A helical tyrosine stood out in the binding site on the target, alkyl hydroperoxide reductase AhpD from Anaeromyxobacter sp. The rest of the site comprised helical surfaces and a loop rich in basic residues.

The target sequence: MATLDAIREALPEPARDIKLNLQAVLQPGTLTPAQRWGVAVATAAAARNERLLAAVLADARAEVEPAVVEDALAAAAVMAMNNVYYRFRHMVGKASYAEKPARLRMNRLVKPAASKVDFELFALAVSAVNGCETCVRSHEQVVVAGGLSEDQVHEAVRIAAVLHAAAVSLELAGYAAVPSAAAAAG

The starting 63-residue minibinder: RTKIEILKLQFRQLAKKYKKEGDYLKAGATEYYYDLVFNDDDDDEDNEDVIEQAEFLLGIFAQ

Computed backbone of the complex, before any changes:
């Protein structure tokens, strides 16, 4: 039994739309398998639900090379840091902060294990989950200029949105199933 | 002058060009990537990974 199948079965009735979307969004589309599963891994990691990430990793490792998974996890980690830092600089808007050297190591952004453009796509998708406007704008420009279409970017962001919602939905399972005696036992 | 110093200058000139043209999205992206690629703590002479990434990005933005 595939582990994403178990995730879909675990989603409660209020999340039925998310259950259906999770099945649909990971089907073949405009993205390559490396791009699709790399975005899925990166955004599941950004969503910070261990059960979801474990399921996505299990399915992704059957479809893509280890370097893709490594880059996806690295993108989630580095962008978790960068999305805070650059969102701060944008929100405060003072030139004096923008003039300060970041003094943060970002070496994986400089040299990913696999595709540079695919790494940028993973970073874009994670930045969308974390809500960094500056990061989203900048990574999208590199992704599109690097040869991906807006349809491909749109597909990546749809994956990110659904995985974020799936993580939230897993947290609802214990609260949604309170129709009778099971709730009274607790 | 090192290759990295030349590349840093090219990024700064490109950001200035985009600001002058009113292309603030490209200017902002150029400045963002300058900061990501040229980390002062990791600004080693002849760092081939930094050089390669900077050249990749300059090719992207020059399109």
């Amino acid at each position: 039994m595939a582990t994403l199948d178990a995730i879909r079965e675990a989603l409660p009735e209020p999340a039925r739309d998310i259950k259906l979307n999770l099945q649909a969004v990971l089907q073949p589309g405009t993205l390559t398998p490396a791009q699709r599963w790399g975005v899925a891994v990166a955004t599941a990691a950004a969503a910070r639900n261990e059960r979801l990430l474990a399921a996505v990793l299990a399915d992704a490792r059957a479809e893509v090379e280890p370097a893709v998974v490594e880059d996806a996890l690295a993108a989630a980690a580095v962008m978790a840091m960068n999305n805070v830092y650059y969102r701060f600089r944008h929100m405060v808007g003072k030139a004096s902060y923008a003039e300060k050297p970041a003094r943060l190591r970002m070496n994986r952004l400089v040299k990913p294990a696999a595709s540079k453009v695919d790494f940028e796509l993973f970073a874009l998708a994670v930045s969308a989950v974390n809500g960094c406007e500056t990061c989203v704008r900048s990574h999208e420009q590199v992704v599109v200029a690097g040869g991906l279409s807006e349809d491909q970017v749109h597909e990546a962001v749809r994956i990110a949105a659904v995985l974020h919602a799936a993580a939230v939905s897993l947290e609802l399972a214990g609260y949604a199933a309170v129709p009778s005696a099971a709730a009274a036992a607790g | 002058r090192t290759k990295i110093e030349i590349l840093k200058l090219q990024f700064r000139q490109l950001a200035k060009k985009y600001k002058k043209e009113g292309d603030y999205l490209k200017a902002g992206a150029t400045e963002y990537y300058y900061d990501l690629v040229f980390n002062d703590d990791d600004d080693d002479e002849d760092n081939e990974d930094v050089i390669e990434q900077a050249e990749f990005l300059l090719g992207i933005f020059a399109q």

The binder's second helix lay against that tyrosine, target Tyr86, and against target Ser138 and His139. The loop that followed ran beside target Arg103 to Arg105, and the third helix covered target Val110, Lys116 and Val142. All structures and binding effects here were computed, not measured. Each trial was compared with the parent sequence, meaning the best design up to that point, and every mutation was in the binder.

## Trial 1: positions 40 and 60

Together, p.Asp40Tyr and p.Ile60Phe left predicted affinity essentially unchanged. In the binder loop, Asp40 had only grazed target Pro101, whereas the tyrosine lay along target Arg103, Leu104 and Arg105 and hydrogen-bonded to the Arg103 backbone. On the third helix, Phe60 kept the isoleucine's contacts with target Val142 and Ala145 and also reached Gly146. The added contacts brought no net benefit, and the parent sequence stood.

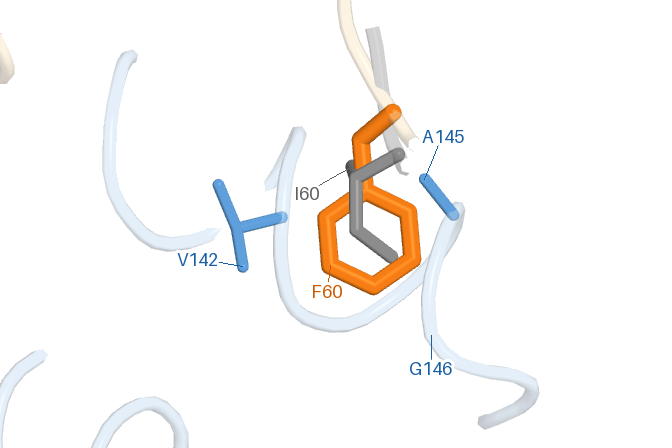
The p.Ile60Phe site, with the old side chain in gray, the new one in orange, and target Val142, Ala145 and Gly146 in blue. Throughout, dashed lines are the polar contacts of just the one model drawn; the text goes by what most predictions agree on, which may be fewer bonds.

## Trial 2: position 40

On its own, p.Asp40Tyr ranked slightly better and was carried forward. The ring again replaced a marginal contact with packing against target Arg103, Leu104 and Arg105, this time without the hydrogen bond. Arginine offers an aliphatic stem and a flat guanidinium group as well as a charge, so this basic loop probably suited an aromatic ring better than a short acid that had formed no salt bridge.

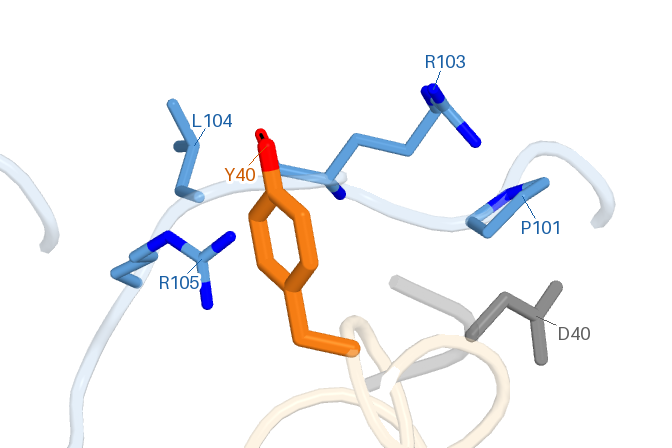
The p.Asp40Tyr mutation beside target Pro101, Arg103, Leu104 and Arg105.

## Trial 3: positions 33 and 56

The predicted effect of p.Tyr33His with p.Phe56Trp was slightly positive, and both entered the parent sequence. On the second helix, Tyr33 had hydrogen-bonded to target Glu120 and His139. The smaller histidine gave up those bonds but stayed against Ser138 and Val142. On the third helix, Trp56 retained the phenylalanine's contacts with target Lys116 and Val117 and extended to Glu120 and Val142. The larger ring may have used room freed at position 33, though neither mutation was tested alone.

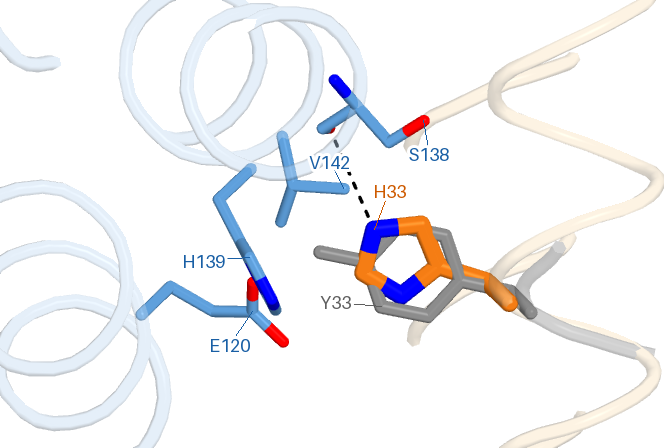
The p.Tyr33His mutation with target Glu120, Ser138, His139 and Val142.

## Trial 4: positions 33 and 56 again

With p.His33Arg and p.Trp56Gln, predicted affinity was lower, so neither was kept. Where the histidine had packed, Arg33 formed a salt bridge with target Glu120 and hydrogen bonds to Ser138 and His139. Gln56, however, made no persistent contact with the target, and the binder shifted in the site. The new polar bonds, which carry a desolvation cost, perhaps could not repay the loss of the tryptophan's broad packing surface.

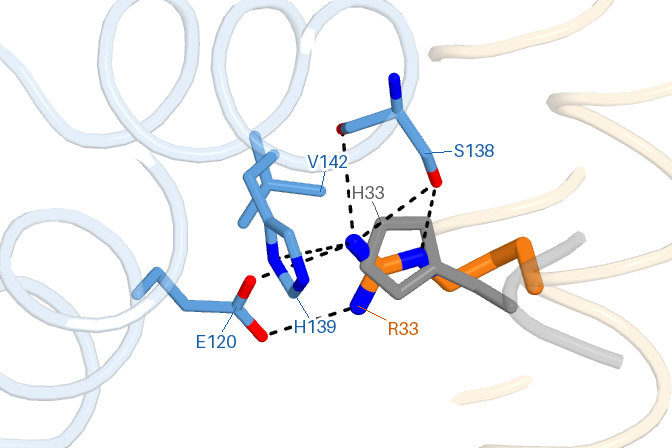
Target Glu120, Ser138, His139 and Val142 around p.His33Arg.

## Trial 5: positions 39 and 61

The pair p.Asn39Ile and p.Phe61Thr ranked far worse and was discarded. In the parent sequence, loop residue Asn39 had made a main-chain hydrogen bond with target Arg103 and touched Met106, while Phe61 on the third helix rested on target Val142. The variant could not be placed reliably on the target, so there were no new contacts to interpret. A disturbed loop and lost aromatic packing were both plausible causes.

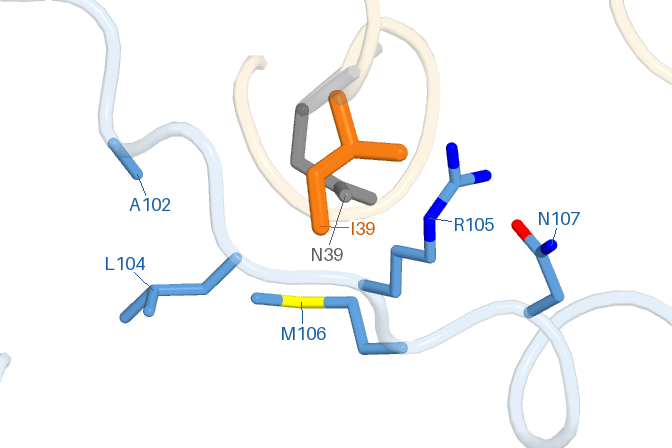
The p.Asn39Ile mutation with target Ala102, Leu104, Arg105, Met106 and Asn107.

## Trial 6: positions 28 and 60

Combining p.Gly28Glu with p.Ile60Phe gave higher predicted affinity, and both were retained. Gly28 on the second helix had scarcely reached target Ser138. The glutamate packed against target Thr134, hydrogen-bonded to it and formed a salt bridge with Arg137. Phe60 again added target Gly146 to its contacts. Since that phenylalanine had shown no benefit in trial 1, the glutamate, also a better helix former than glycine, seemed the likelier contributor, but no variant isolated it.

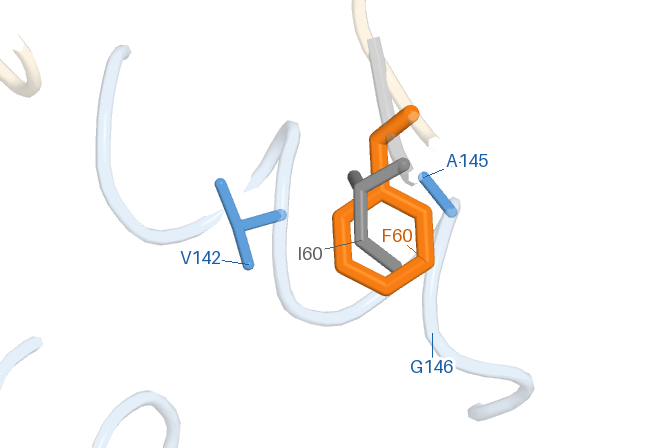
The p.Ile60Phe mutation against target Val142, Ala145 and Gly146.

## Trial 7: positions 25 and 35

The variant with p.Leu25Trp and p.Asp35Ile, both on the second helix, was inferior by the score and was set aside. Trp25 kept the backbone hydrogen bond to target Gln141 and added packing against Arg137. Asp35 had hydrogen-bonded to target Tyr86 and paired with Arg89, whereas the isoleucine only rested against Tyr86 and Ala102. Depriving those polar groups of a partner may have cost more than the added packing returned.

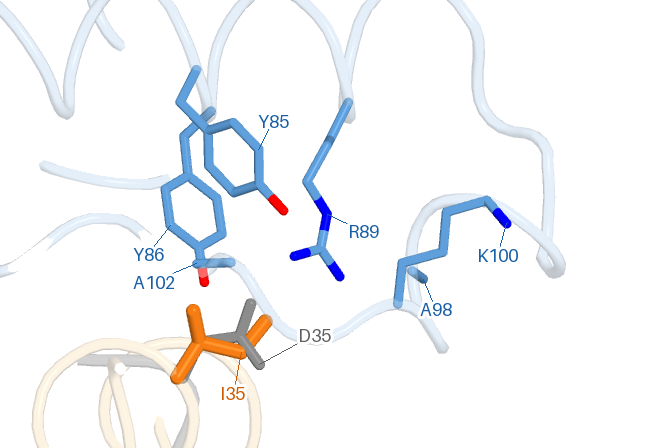
The p.Asp35Ile mutation among target Tyr85, Tyr86, Arg89, Ala98, Lys100 and Ala102.

## Trial 8: position 41

The predicted effect of p.Asp41Glu was neutral, and the parent sequence kept its aspartate. That loop residue had touched target Pro101 and Arg103 and formed a salt bridge with the arginine. The longer glutamate retained only the Pro101 contact. This suggested that the particular salt bridge mattered little, at least while the negative charge remained.

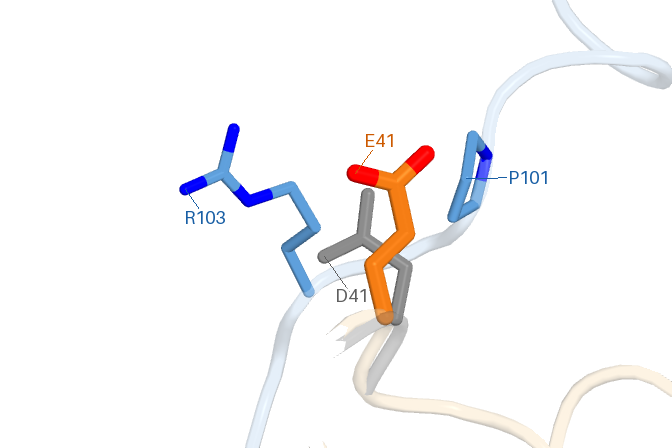
Target Pro101 and Arg103 beside p.Asp41Glu.

## Trial 9: positions 36 and 41

Introducing p.Leu36Gln and p.Asp41Tyr had a negative predicted effect, and neither went forward. On the second helix, Gln36 touched the same target residues as the leucine: Tyr86, Met106 and Leu109. Tyr41 exchanged the aspartate's salt bridge for hydrogen bonds to the target backbone from Arg103 to Arg105, while binder Asn39 lost its own main-chain pairing. An amide in a largely hydrophobic patch was a likely liability, although the altered loop contacts could also have contributed.

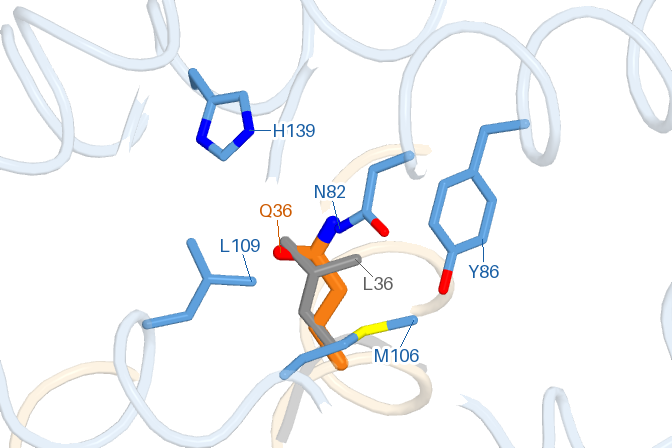
The p.Leu36Gln mutation with target Asn82, Tyr86, Met106, Leu109 and His139.

## Trial 10: position 53

The single mutation p.Gln53Val ranked slightly worse and was not kept. On the third helix, Gln53 had lain against target Val110 and hydrogen-bonded to Lys116. The valine touched both but could not make that bond. Its short, beta-branched side chain may have suited this helical position less well than a long, flexible one.

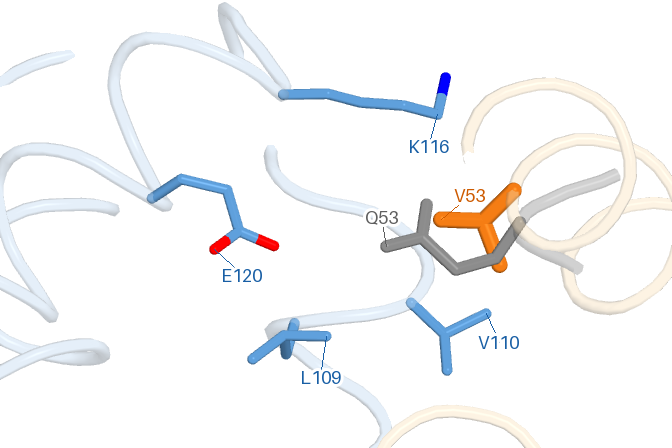
The p.Gln53Val mutation near target Leu109, Val110, Lys116 and Glu120.

## Trial 11: positions 28 and 53

For p.Glu28Asn with p.Gln53Asp, predicted affinity was lower, leaving the parent sequence in place. Asn28 lost the glutamate's hold on target Thr134 and Arg137 and merely brushed Ser138. Asp53 stayed against target Val110 and replaced the hydrogen bond to Lys116 with a salt bridge. The result was consistent with a useful role for binder Glu28, but aspartate is short and a poor helix former, so either mutation could have been responsible.

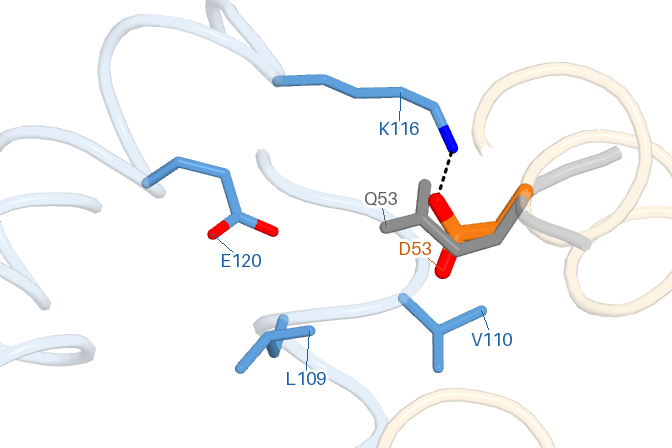
Target Leu109, Val110, Lys116 and Glu120 around p.Gln53Asp.

## Trial 12: positions 35 and 49

The design carrying p.Asp35Thr and p.Asp49Val ranked worse and was dropped. Thr35 preserved the aspartate's packing and hydrogen bond with target Tyr86 but no longer engaged Arg89. On the third helix, Val49 added target Val110 to the existing Lys111 contact. As in trial 7, a setback coincided with losing the link to Arg89, although here a second acid had also been removed from beside a target lysine.

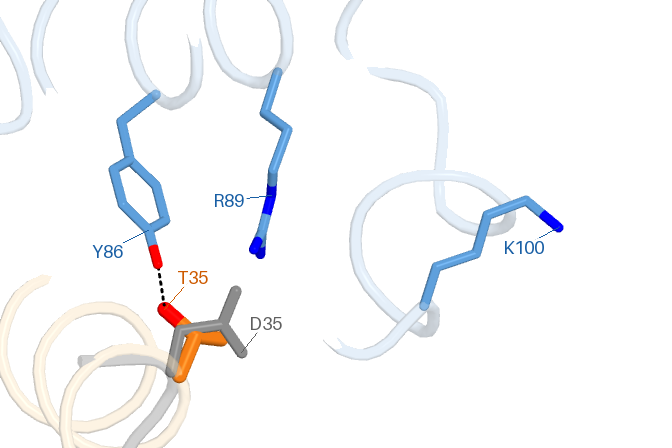
The p.Asp35Thr mutation with target Tyr86, Arg89 and Lys100.

## Trial 13: positions 39 and 53

With p.Asn39Pro and p.Gln53Met, the design was slightly superior by the score and became the parent sequence. Asn39 had made main-chain hydrogen bonds with target Arg103 and Leu104. With proline, the pairing moved to Ala102 and Arg103, and packing against Leu104 and Met106 was lost. Met53 stayed on target Val110 and lay against Lys116 instead of hydrogen-bonding to it. Proline may have stiffened the loop, and methionine offered the length that valine and aspartate lacked, but their contributions could not be separated.

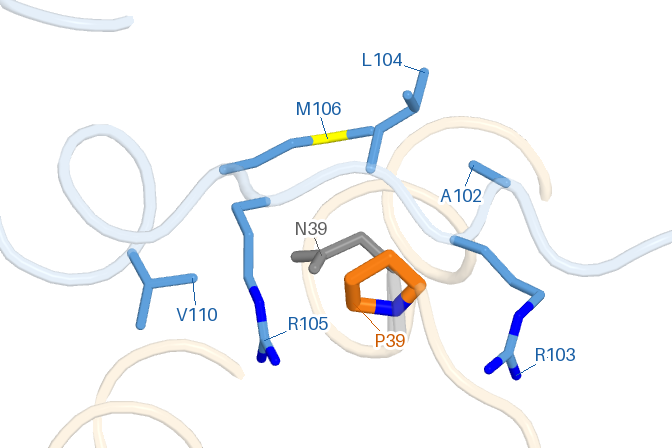
The p.Asn39Pro mutation with target Ala102, Arg103, Leu104, Arg105, Met106 and Val110.

## Trial 14: positions 35 and 40

The combination of p.Asp35Ser and p.Tyr40Phe ranked about level with the parent sequence and was not adopted. Ser35 kept the interactions with target Tyr86 and held Arg89 by a hydrogen bond in place of the salt bridge. Phe40 lost the tyrosine's hydrogen bond to the target Arg103 backbone but still lay along Arg103 to Arg105. Unless opposing effects cancelled, neither the charge at position 35 nor the hydroxyl at position 40 was essential.

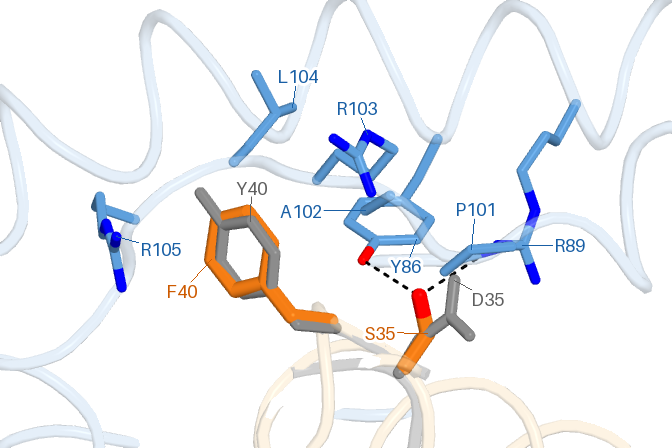
The p.Tyr40Phe and p.Asp35Ser mutations with target Tyr86, Arg89 and Pro101 through Arg105.

## The final design and the target's preferences

The best design overall came from trial 13: RTKIEILKLQFRQLAKKYKKEGDYLKAEATEYHYDLVFPYDDDDEDNEDVIEMAEWLLGFFAQ

It carried p.Gly28Glu, p.Tyr33His, p.Asn39Pro, p.Asp40Tyr, p.Gln53Met, p.Phe56Trp and p.Ile60Phe. It ranked far better than the start, and its interface was predicted with confidence.

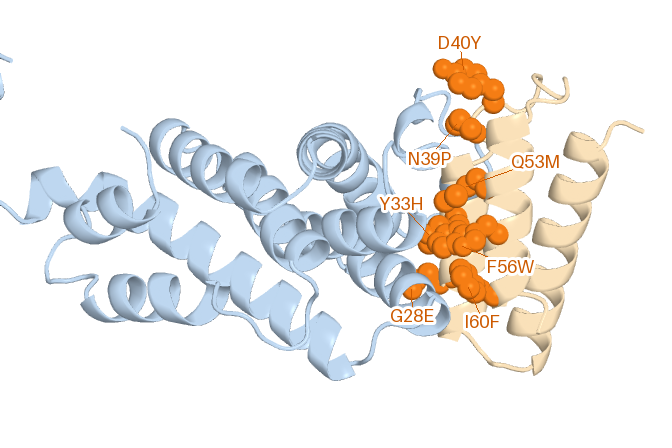
The whole final complex, with the target in pale blue, the binder in pale orange and side chains that differ from the start as orange spheres.

On the binder's second helix, the predictions favored glutamate at position 28, reaching target Thr134 and Arg137, and a small polar residue at 35 that engaged both target Tyr86 and Arg89. They also favored keeping binder Leu36 against target Tyr86, Met106 and Leu109. Binder Tyr32 spanned target Tyr86 and His139 but was never varied.

In the binder loop, they favored an aromatic ring at position 40, the only gain traced to a single mutation, and main-chain pairing with the target at 39, which both asparagine and proline allowed. Either acid served at 41. On the third helix, the preferred designs had a long, unbranched residue at 53 and tryptophan at 56, accompanied by histidine at 33. Binder Leu57, Phe60 and Phe61 completed the hydrophobic cover over target Val142.

Mostly on the evidence of paired mutations, the predictions argued against polar replacements at binder positions 36, 56 and 61, short side chains at 28 and 53, and beta-branched ones at 35 and 39. They favored preserving the hydrophobic packing and its flanking polar partners over trading either for extra contacts elsewhere.